# Shaping a nanobody against DinB

The target is the damage-inducible protein DinB from Gammaproteobacteria, or possibly one domain of it.

Target sequence: MLAALFEFKAKSNREILSDLAKSGLDASHPDGLTAIRTMNHTHVVDQIFRAHLTGTTHRYAAANTPETPALADLATHISELDAWYIEYAASLTAAQLQEQIVFTFTDGKPGRMSREEMLLHVITHGAYHRGAVGLILFRQGTTPPAETFTRYLHEAEPARRQ

The site combines helical surfaces with neighboring loops, and the binder is a 117-residue nanobody.

Starting sequence: QVQLQESGGGLVQAGGSLRLSCAASGSISSDDIMGWYRQAPGKQRELVAVIVNKQIAYADSVKGRFTISRDNAKNTVYLQMDSLRPEDTAVYYCNALRLEWSILEYWGQGTQVTVSS

Co-folded model of the target and the binder:
Amino acid sequence: MLAALFEFKAKSNREILSDLAKSGLDASHPDGLTAIRTMNHTHVVDQIFRAHLTGTTHRYAAANTPETPALADLATHISELDAWYIEYAASLTAAQLQEQIVFTFTDGKPGRMSREEMLLHVITHGAYHRGAVGLILFRQGTTPPAETFTRYLHEAEPARRQ
Amino acid sequence: QVQLQESGGGLVQAGGSLRLSCAASGSISSDDIMGWYRQAPGKQRELVAVIVNKQIAYADSVKGRFTISRDNAKNTVYLQMDSLRPEDTAVYYCNALRLEWSILEYWGQGTQVTVSS
């Protein structure tokens, strides 16, 4: 189930970033700047959680960067990290999913979560912020991508829907 | 919690200038997206300008006439409005957008700008 959710997350990220690029909204437009920084925030958080999940360090003092990346560069980096999360989620045993990880949030507060809980946070947090970017696109006259996990599963796993 | 208070609105003749201020109470980070919106009578609220860190963006209708700036020490954002036109008449709102696990959005009460011909 988690691997399918991360595949859906990767597909959803590709679609909304592609629609943002086609919209012509870039960092010189106030809505473009906001949309790009929103997607960059999710990318930073996903990198922070990768560090927690793997027991490595990260260097983020905040949940975003001072500089706003070019949209094309951000899209590439998100795609690479999404691919990593798909492989990671597919590699875990049930015991590893339940394993508790101790970490520190960026505000310094202690955290303790299972791998599964952290992975579900990455999925749900991304979906929340894609919704905000979708509203920006809608206001600019672009229909945002449908983010419908149930329809995705019917297309990706047709044998299970019979 | 963050509270935003605008000031500096008023009546001005076309071609004139005004400077709006937005004082924030509470904790504001340079990573927060600070901005100005405006709403003319019978129209939708529109985003005019944003500033985040050193990066600035303007709506096309105000480029070259309006300048947004930020004084982090005073926790204040400014909108310098030059070459004002009657179509700039609106209530101007300060906005702060914080991107965390959720989107936290804060609005000021608004300040009226009226540009007479």

Numbering is sequential along each chain and follows no antibody scheme. Initially, the binder's CDR2 loop lies against target residues from S28 to R37, along with P66 and T68. CDR3 reaches target R37, T38, H41, H125, Y128 and H129.

All structures and binding outcomes here are computational estimates, and none has been measured. Each variant is made from the running best and compared with it.

## CDR2 and CDR3 across the site

What does Q55N/E100T do to the starting design?

Prediction: Computed binding goes up, and both mutations are carried forward. In CDR2, the shorter N55 still touches target L33 and hydrogen-bonds to T68, adding a bond to the P66 backbone. In CDR3, the T100 backbone keeps its bond to target H129 but loses those to H41 and H125. The shorter amide may fit the target loop better, though neither mutation is tested alone.

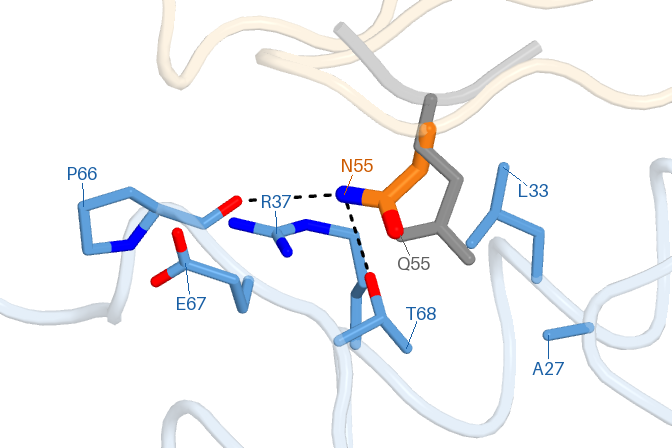
Q55N near target L33, P66 and T68, with the old side chain gray, the new one orange and target residues blue. Only one of the repeated predictions is pictured each time, with dashes for its possible hydrogen bonds; only those that persist from model to model count as bonds in the text.

How does L97P in CDR3 fare?

Prediction: It is far inferior by the score. Binder L97 only grazes target T34, yet with proline the complex cannot be modelled reliably. Proline restricts the backbone and removes an amide hydrogen, so it may distort the base of CDR3.

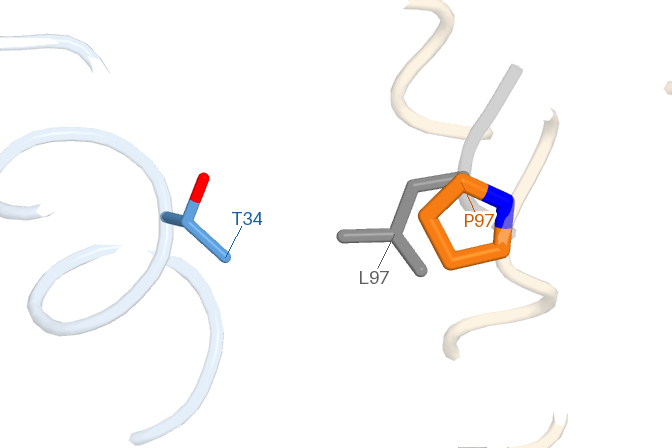
L97P beside target T34.

What follows from L97N/L99F, both in CDR3?

Prediction: Computed binding goes down sharply. Binder N97 makes no consistent target contact, while F99 keeps target T38 and trades R37 for H41. The T100 backbone also loses its bond to target H129. A polar residue at the loop's base or a bulky ring against the helix could each displace CDR3.

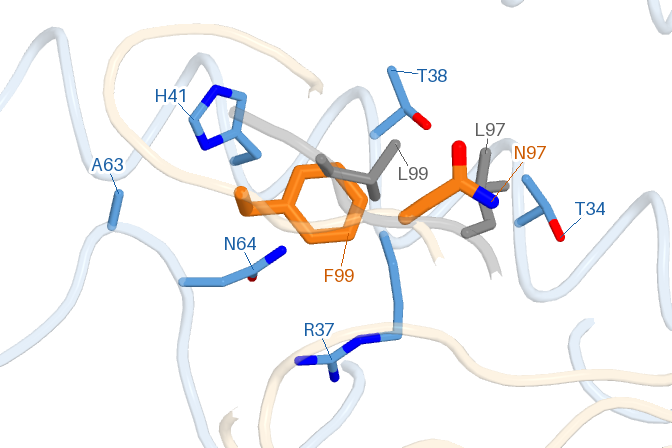
L97N/L99F among target T34, R37, T38 and H41.

Does T100E/I103L in CDR3 make a difference?

Prediction: Computed binding is essentially unchanged, and the running best stands. Binder E100 only brushes target H41 and H129, without the backbone bond T100 makes. L103 retains its packing and backbone bond to target Y128 but no longer rests on H129. These losses may be tolerable, or the mutations may offset each other.

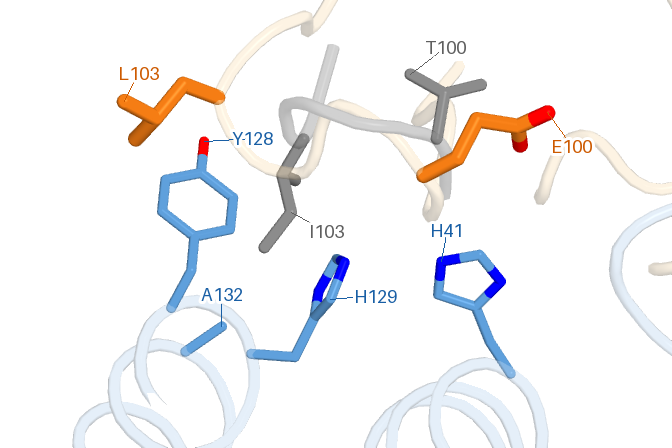
T100E/I103L with target H41, Y128 and H129.

## CDR2 beside target P66 and R37

What is the effect of N53H?

Prediction: The variant is superior by the score and becomes the running best. Both side chains lie against target P66, while binder V52 loses touch with target L33. A histidine ring may cover proline better than an amide does, but the contacts alone do not explain the gain.

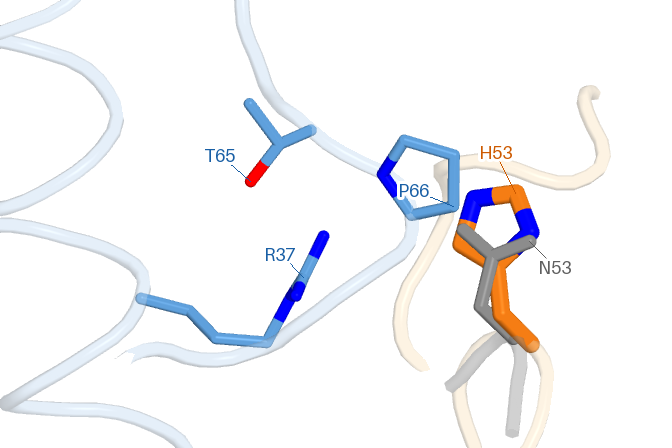
N53H near target R37, T65 and P66.

How about V52A, next door?

Prediction: The calculation disfavors it. Alanine touches target R37 just as valine does, so no partner disappears. Its smaller side chain plausibly buries less of the arginine's nonpolar stem.

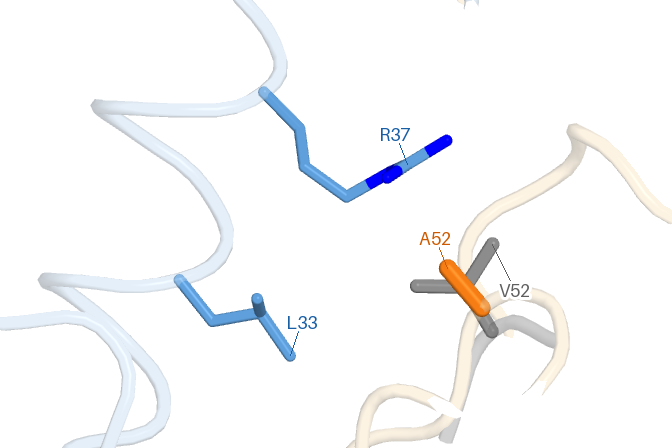
V52A with target L33 and R37.

## The helical face and the patch around target P30

What happens with S102A in CDR3?

Prediction: Computed binding goes down. Serine sits against target Y128, whereas alanine, lacking the hydroxyl, hardly reaches it. Binder L99 also leaves target R37. A new bond from binder N55 to the target T68 backbone and new packing of binder I103 against target A132 apparently do not compensate.

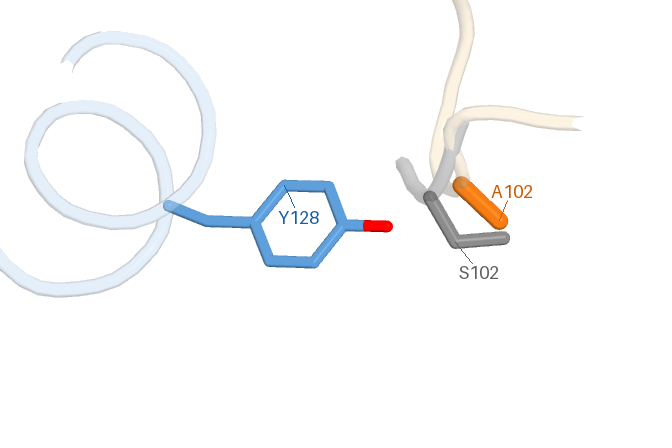
S102A beside target Y128.

How does the calculation treat L99D in CDR3?

Prediction: It is disfavored. Leucine's packing against target R37 and T38 gives way to a salt bridge with R37 and a hydrogen bond to N64. Further along CDR3, T100 and I103 lose their contacts with target H129, and S102 comes off target Y128. The new polar pairing may pull the loop out of place, costing more than it supplies.

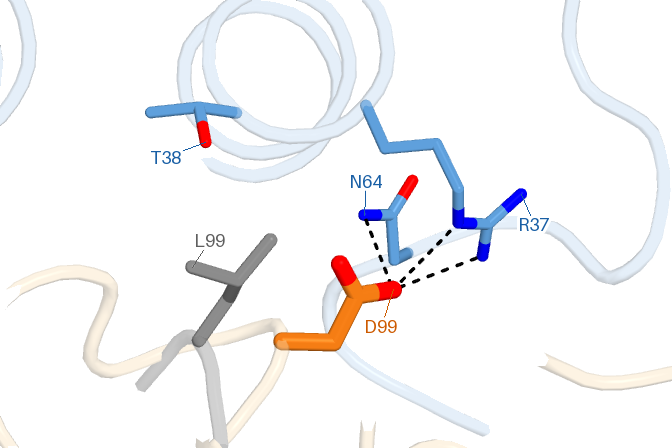
L99D among target R37, T38 and N64.

What does A57Y do in CDR2?

Prediction: This variant is inferior by the score. Alanine nestles among target S28, H29, P30 and L33, but tyrosine keeps only P30. Binder V50 leaves target P30, and N55 loses its bond to the target P66 backbone. Despite gains elsewhere, including a salt bridge from binder D31 to target R37, the ring seems too large for this spot.

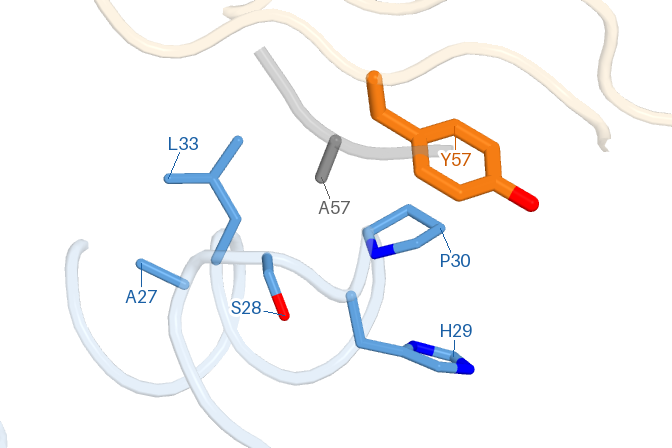
A57Y with target S28, H29, P30 and L33.

Where does S102G in CDR3 lead?

Prediction: Computed binding goes up, and G102 joins the running best. Glycine only skims target Y128 and H129, where serine rests against Y128, and binder L99 loses target R37. The contacts do not account for the improvement. Glycine may permit a backbone turn that other residues adopt less easily.

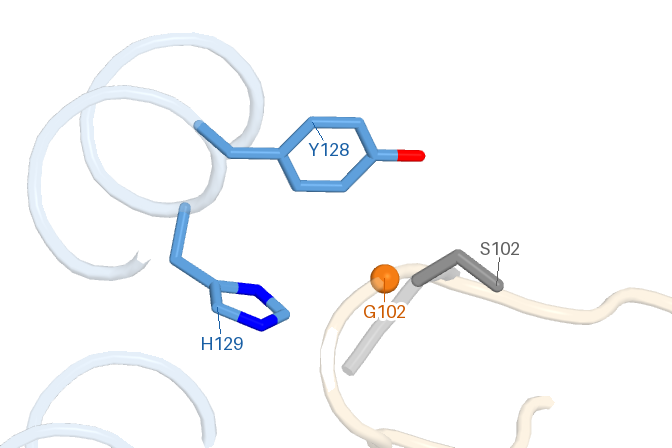
S102G near target Y128 and H129.

What comes of A59L/W101N, spanning CDR2 and CDR3?

Prediction: The calculation favors the pair, and both are kept. Binder L59 lightly touches target H29 as well as P30. N101 retains target H121 but gives up tryptophan's contacts with target F49 and F105, while binder N55 gains a bond to the target T68 backbone. That aromatic packing appears dispensable, although either mutation could be responsible for the gain.

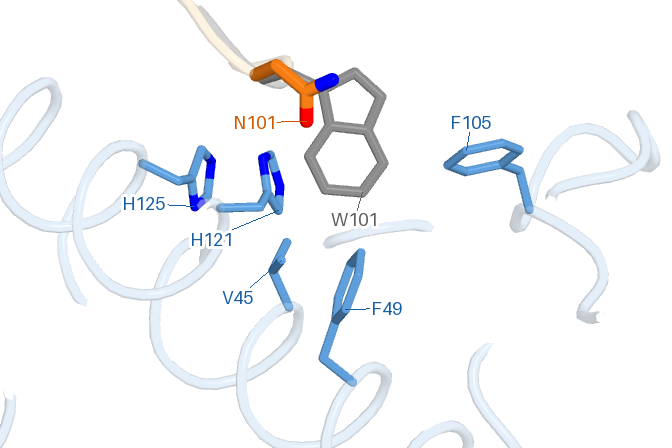
W101N among target F49, F105 and H121.

How does H53Y/L99Q, in the same loops, compare?

Prediction: It is inferior by the score. Binder Y53 lies against target P66 as histidine does. Q99 hydrogen-bonds to target T38 and, through its backbone, to H41, both packing partners of leucine. However, the T100 backbone loses the bonds to target H41, H125 and H129 that it makes in the running best. That may be a poor trade, though a cost from Y53 cannot be excluded.

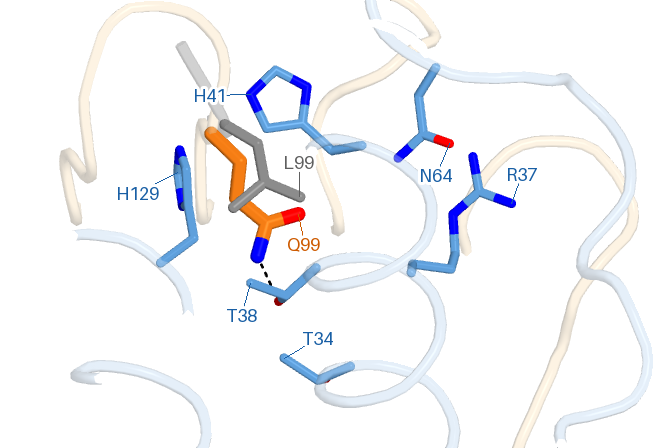
L99Q near target T38, H41 and H129.

What if N101W/G102S restores the starting residues at these CDR3 positions?

Prediction: Computed binding goes down. Binder W101 now merely grazes target H41 and H125, without asparagine's packing against H121. S102 touches the target as lightly as glycine does, and T100 loses its backbone bond to target H125. The smaller pair may let the loop settle more closely.

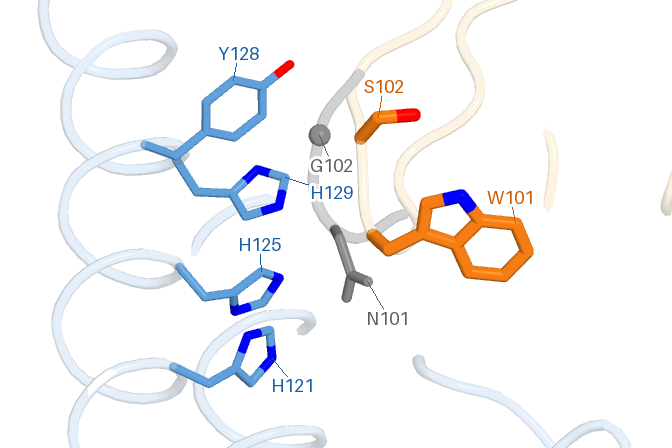
N101W/G102S with target H121, H125, Y128 and H129.

What is the outcome of A57L in CDR2?

Prediction: The mutation is disfavored by the calculation. Leucine keeps target S28, H29 and P30 but loses L33. Binder V50 comes away from target P30 and L33, and N55 loses its bond to the target P66 backbone. As with tyrosine, binder D31 gains a salt bridge to target R37, suggesting that extra bulk shifts the binder in a similar way.

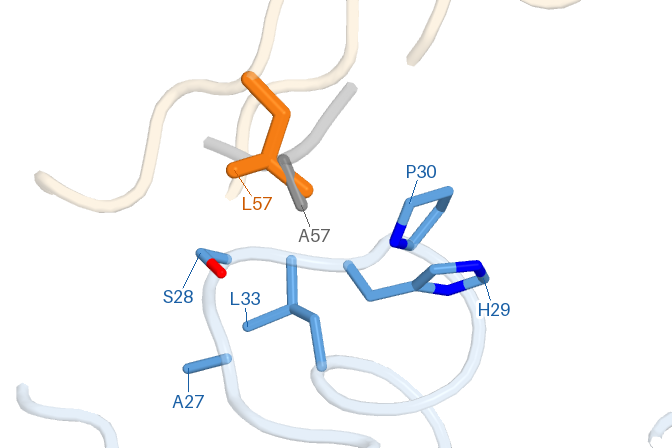
A57L beside target S28, H29, P30 and L33.

How does CDR2 respond to V50Q/H53I?

Prediction: The variant is far inferior by the score. Binder Q50 keeps target P30 but exchanges packing against L33 for a hydrogen bond to T34, while I53 still meets target P66. In CDR3, T100 loses its bond to target H125 and N101 leaves target H121. A longer, polar residue may suit the nonpolar patch poorly, but its effect cannot be separated from removing the histidine ring.

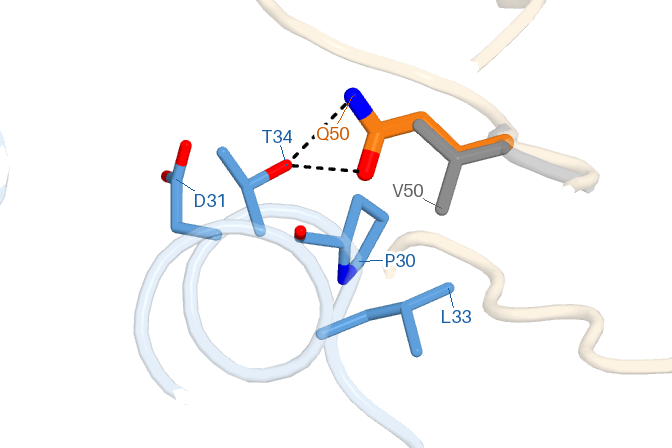
V50Q near target P30, L33 and T34.

What does G102L change in CDR3?

Prediction: Computed binding goes down. Leucine barely reaches target Y128 and lacks glycine's light contact with H129. Binder L99 shifts from target H41 to R37, and backbone bonds from binder Y58 to target S28 and from binder T100 to target H125 disappear. This fits the idea that backbone freedom matters more here than nonpolar surface.

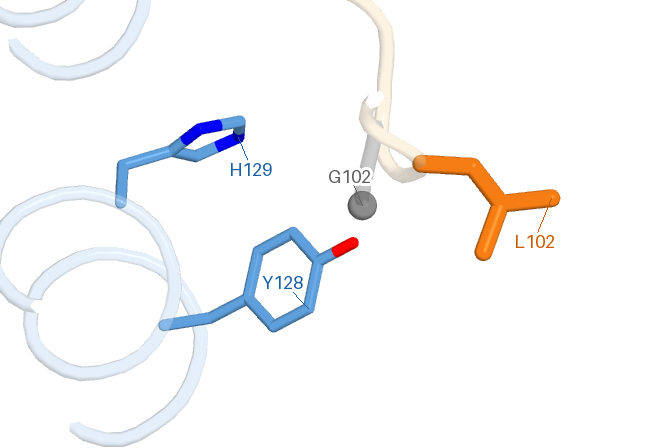
G102L with target Y128 and H129.

How does Y58S/I103A, in CDR2 and CDR3, fare?

Prediction: It is about level by the score and is not carried forward. Binder S58 loses tyrosine's backbone bond to target S28. A103 keeps its backbone bond to target Y128 but loses packing against Y128 and H129. New contacts may compensate: binder L59 settles against target H29 and P30, and binder K63 bonds to the target S28 backbone.

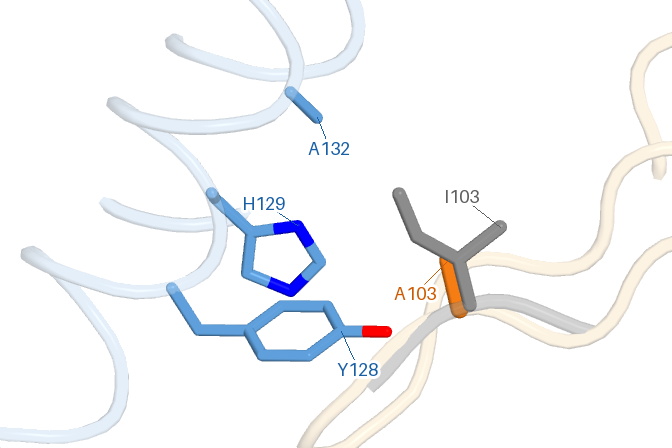
I103A near target Y128, H129 and A132.

## The whole interface

The overall best carries N53H/Q55N/A59L/E100T/W101N/S102G. It is far superior to the start by the score, and its interface is predicted with confidence.

Final sequence: QVQLQESGGGLVQAGGSLRLSCAASGSISSDDIMGWYRQAPGKQRELVAVIVHKNIAYLDSVKGRFTISRDNAKNTVYLQMDSLRPEDTAVYYCNALRLTNGILEYWGQGTQVTVSS

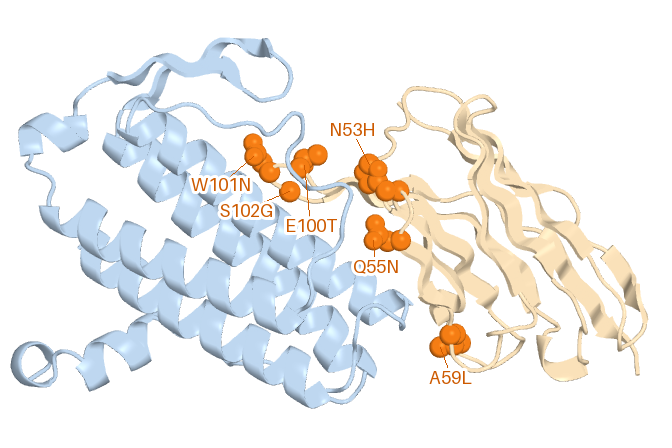
The final complex, with the target pale blue, the binder pale orange and side chains that differ from the start as orange spheres.

What does this target want from a binder?

Around target P30, L33 and R37, the predictions favor compact nonpolar side chains: binder V50, V52 and A57, flanked by I33 and framework L47. Size matters in both directions, since enlarging A57 or shrinking V52 lowers computed binding. At target P66 and T68, they favor the ring of binder H53 and designs with the short amide of N55.

In CDR3, the predictions favor L99 against target T38 and H41, and a flexible G102. The best design also has a small polar N101 beside target H121, with backbone hydrogen bonds from T100 to target H41, H125 and H129 and from I103 to target Y128. Side-chain identity appears less critical at binder positions 58, 100 and 103, though that evidence comes from paired mutations.

The calculation disfavors proline at binder position 97, aspartate at 99, and alanine or leucine at 102. It also argues against adding a salt bridge or hydrogen bond at the expense of the surrounding loop's fit.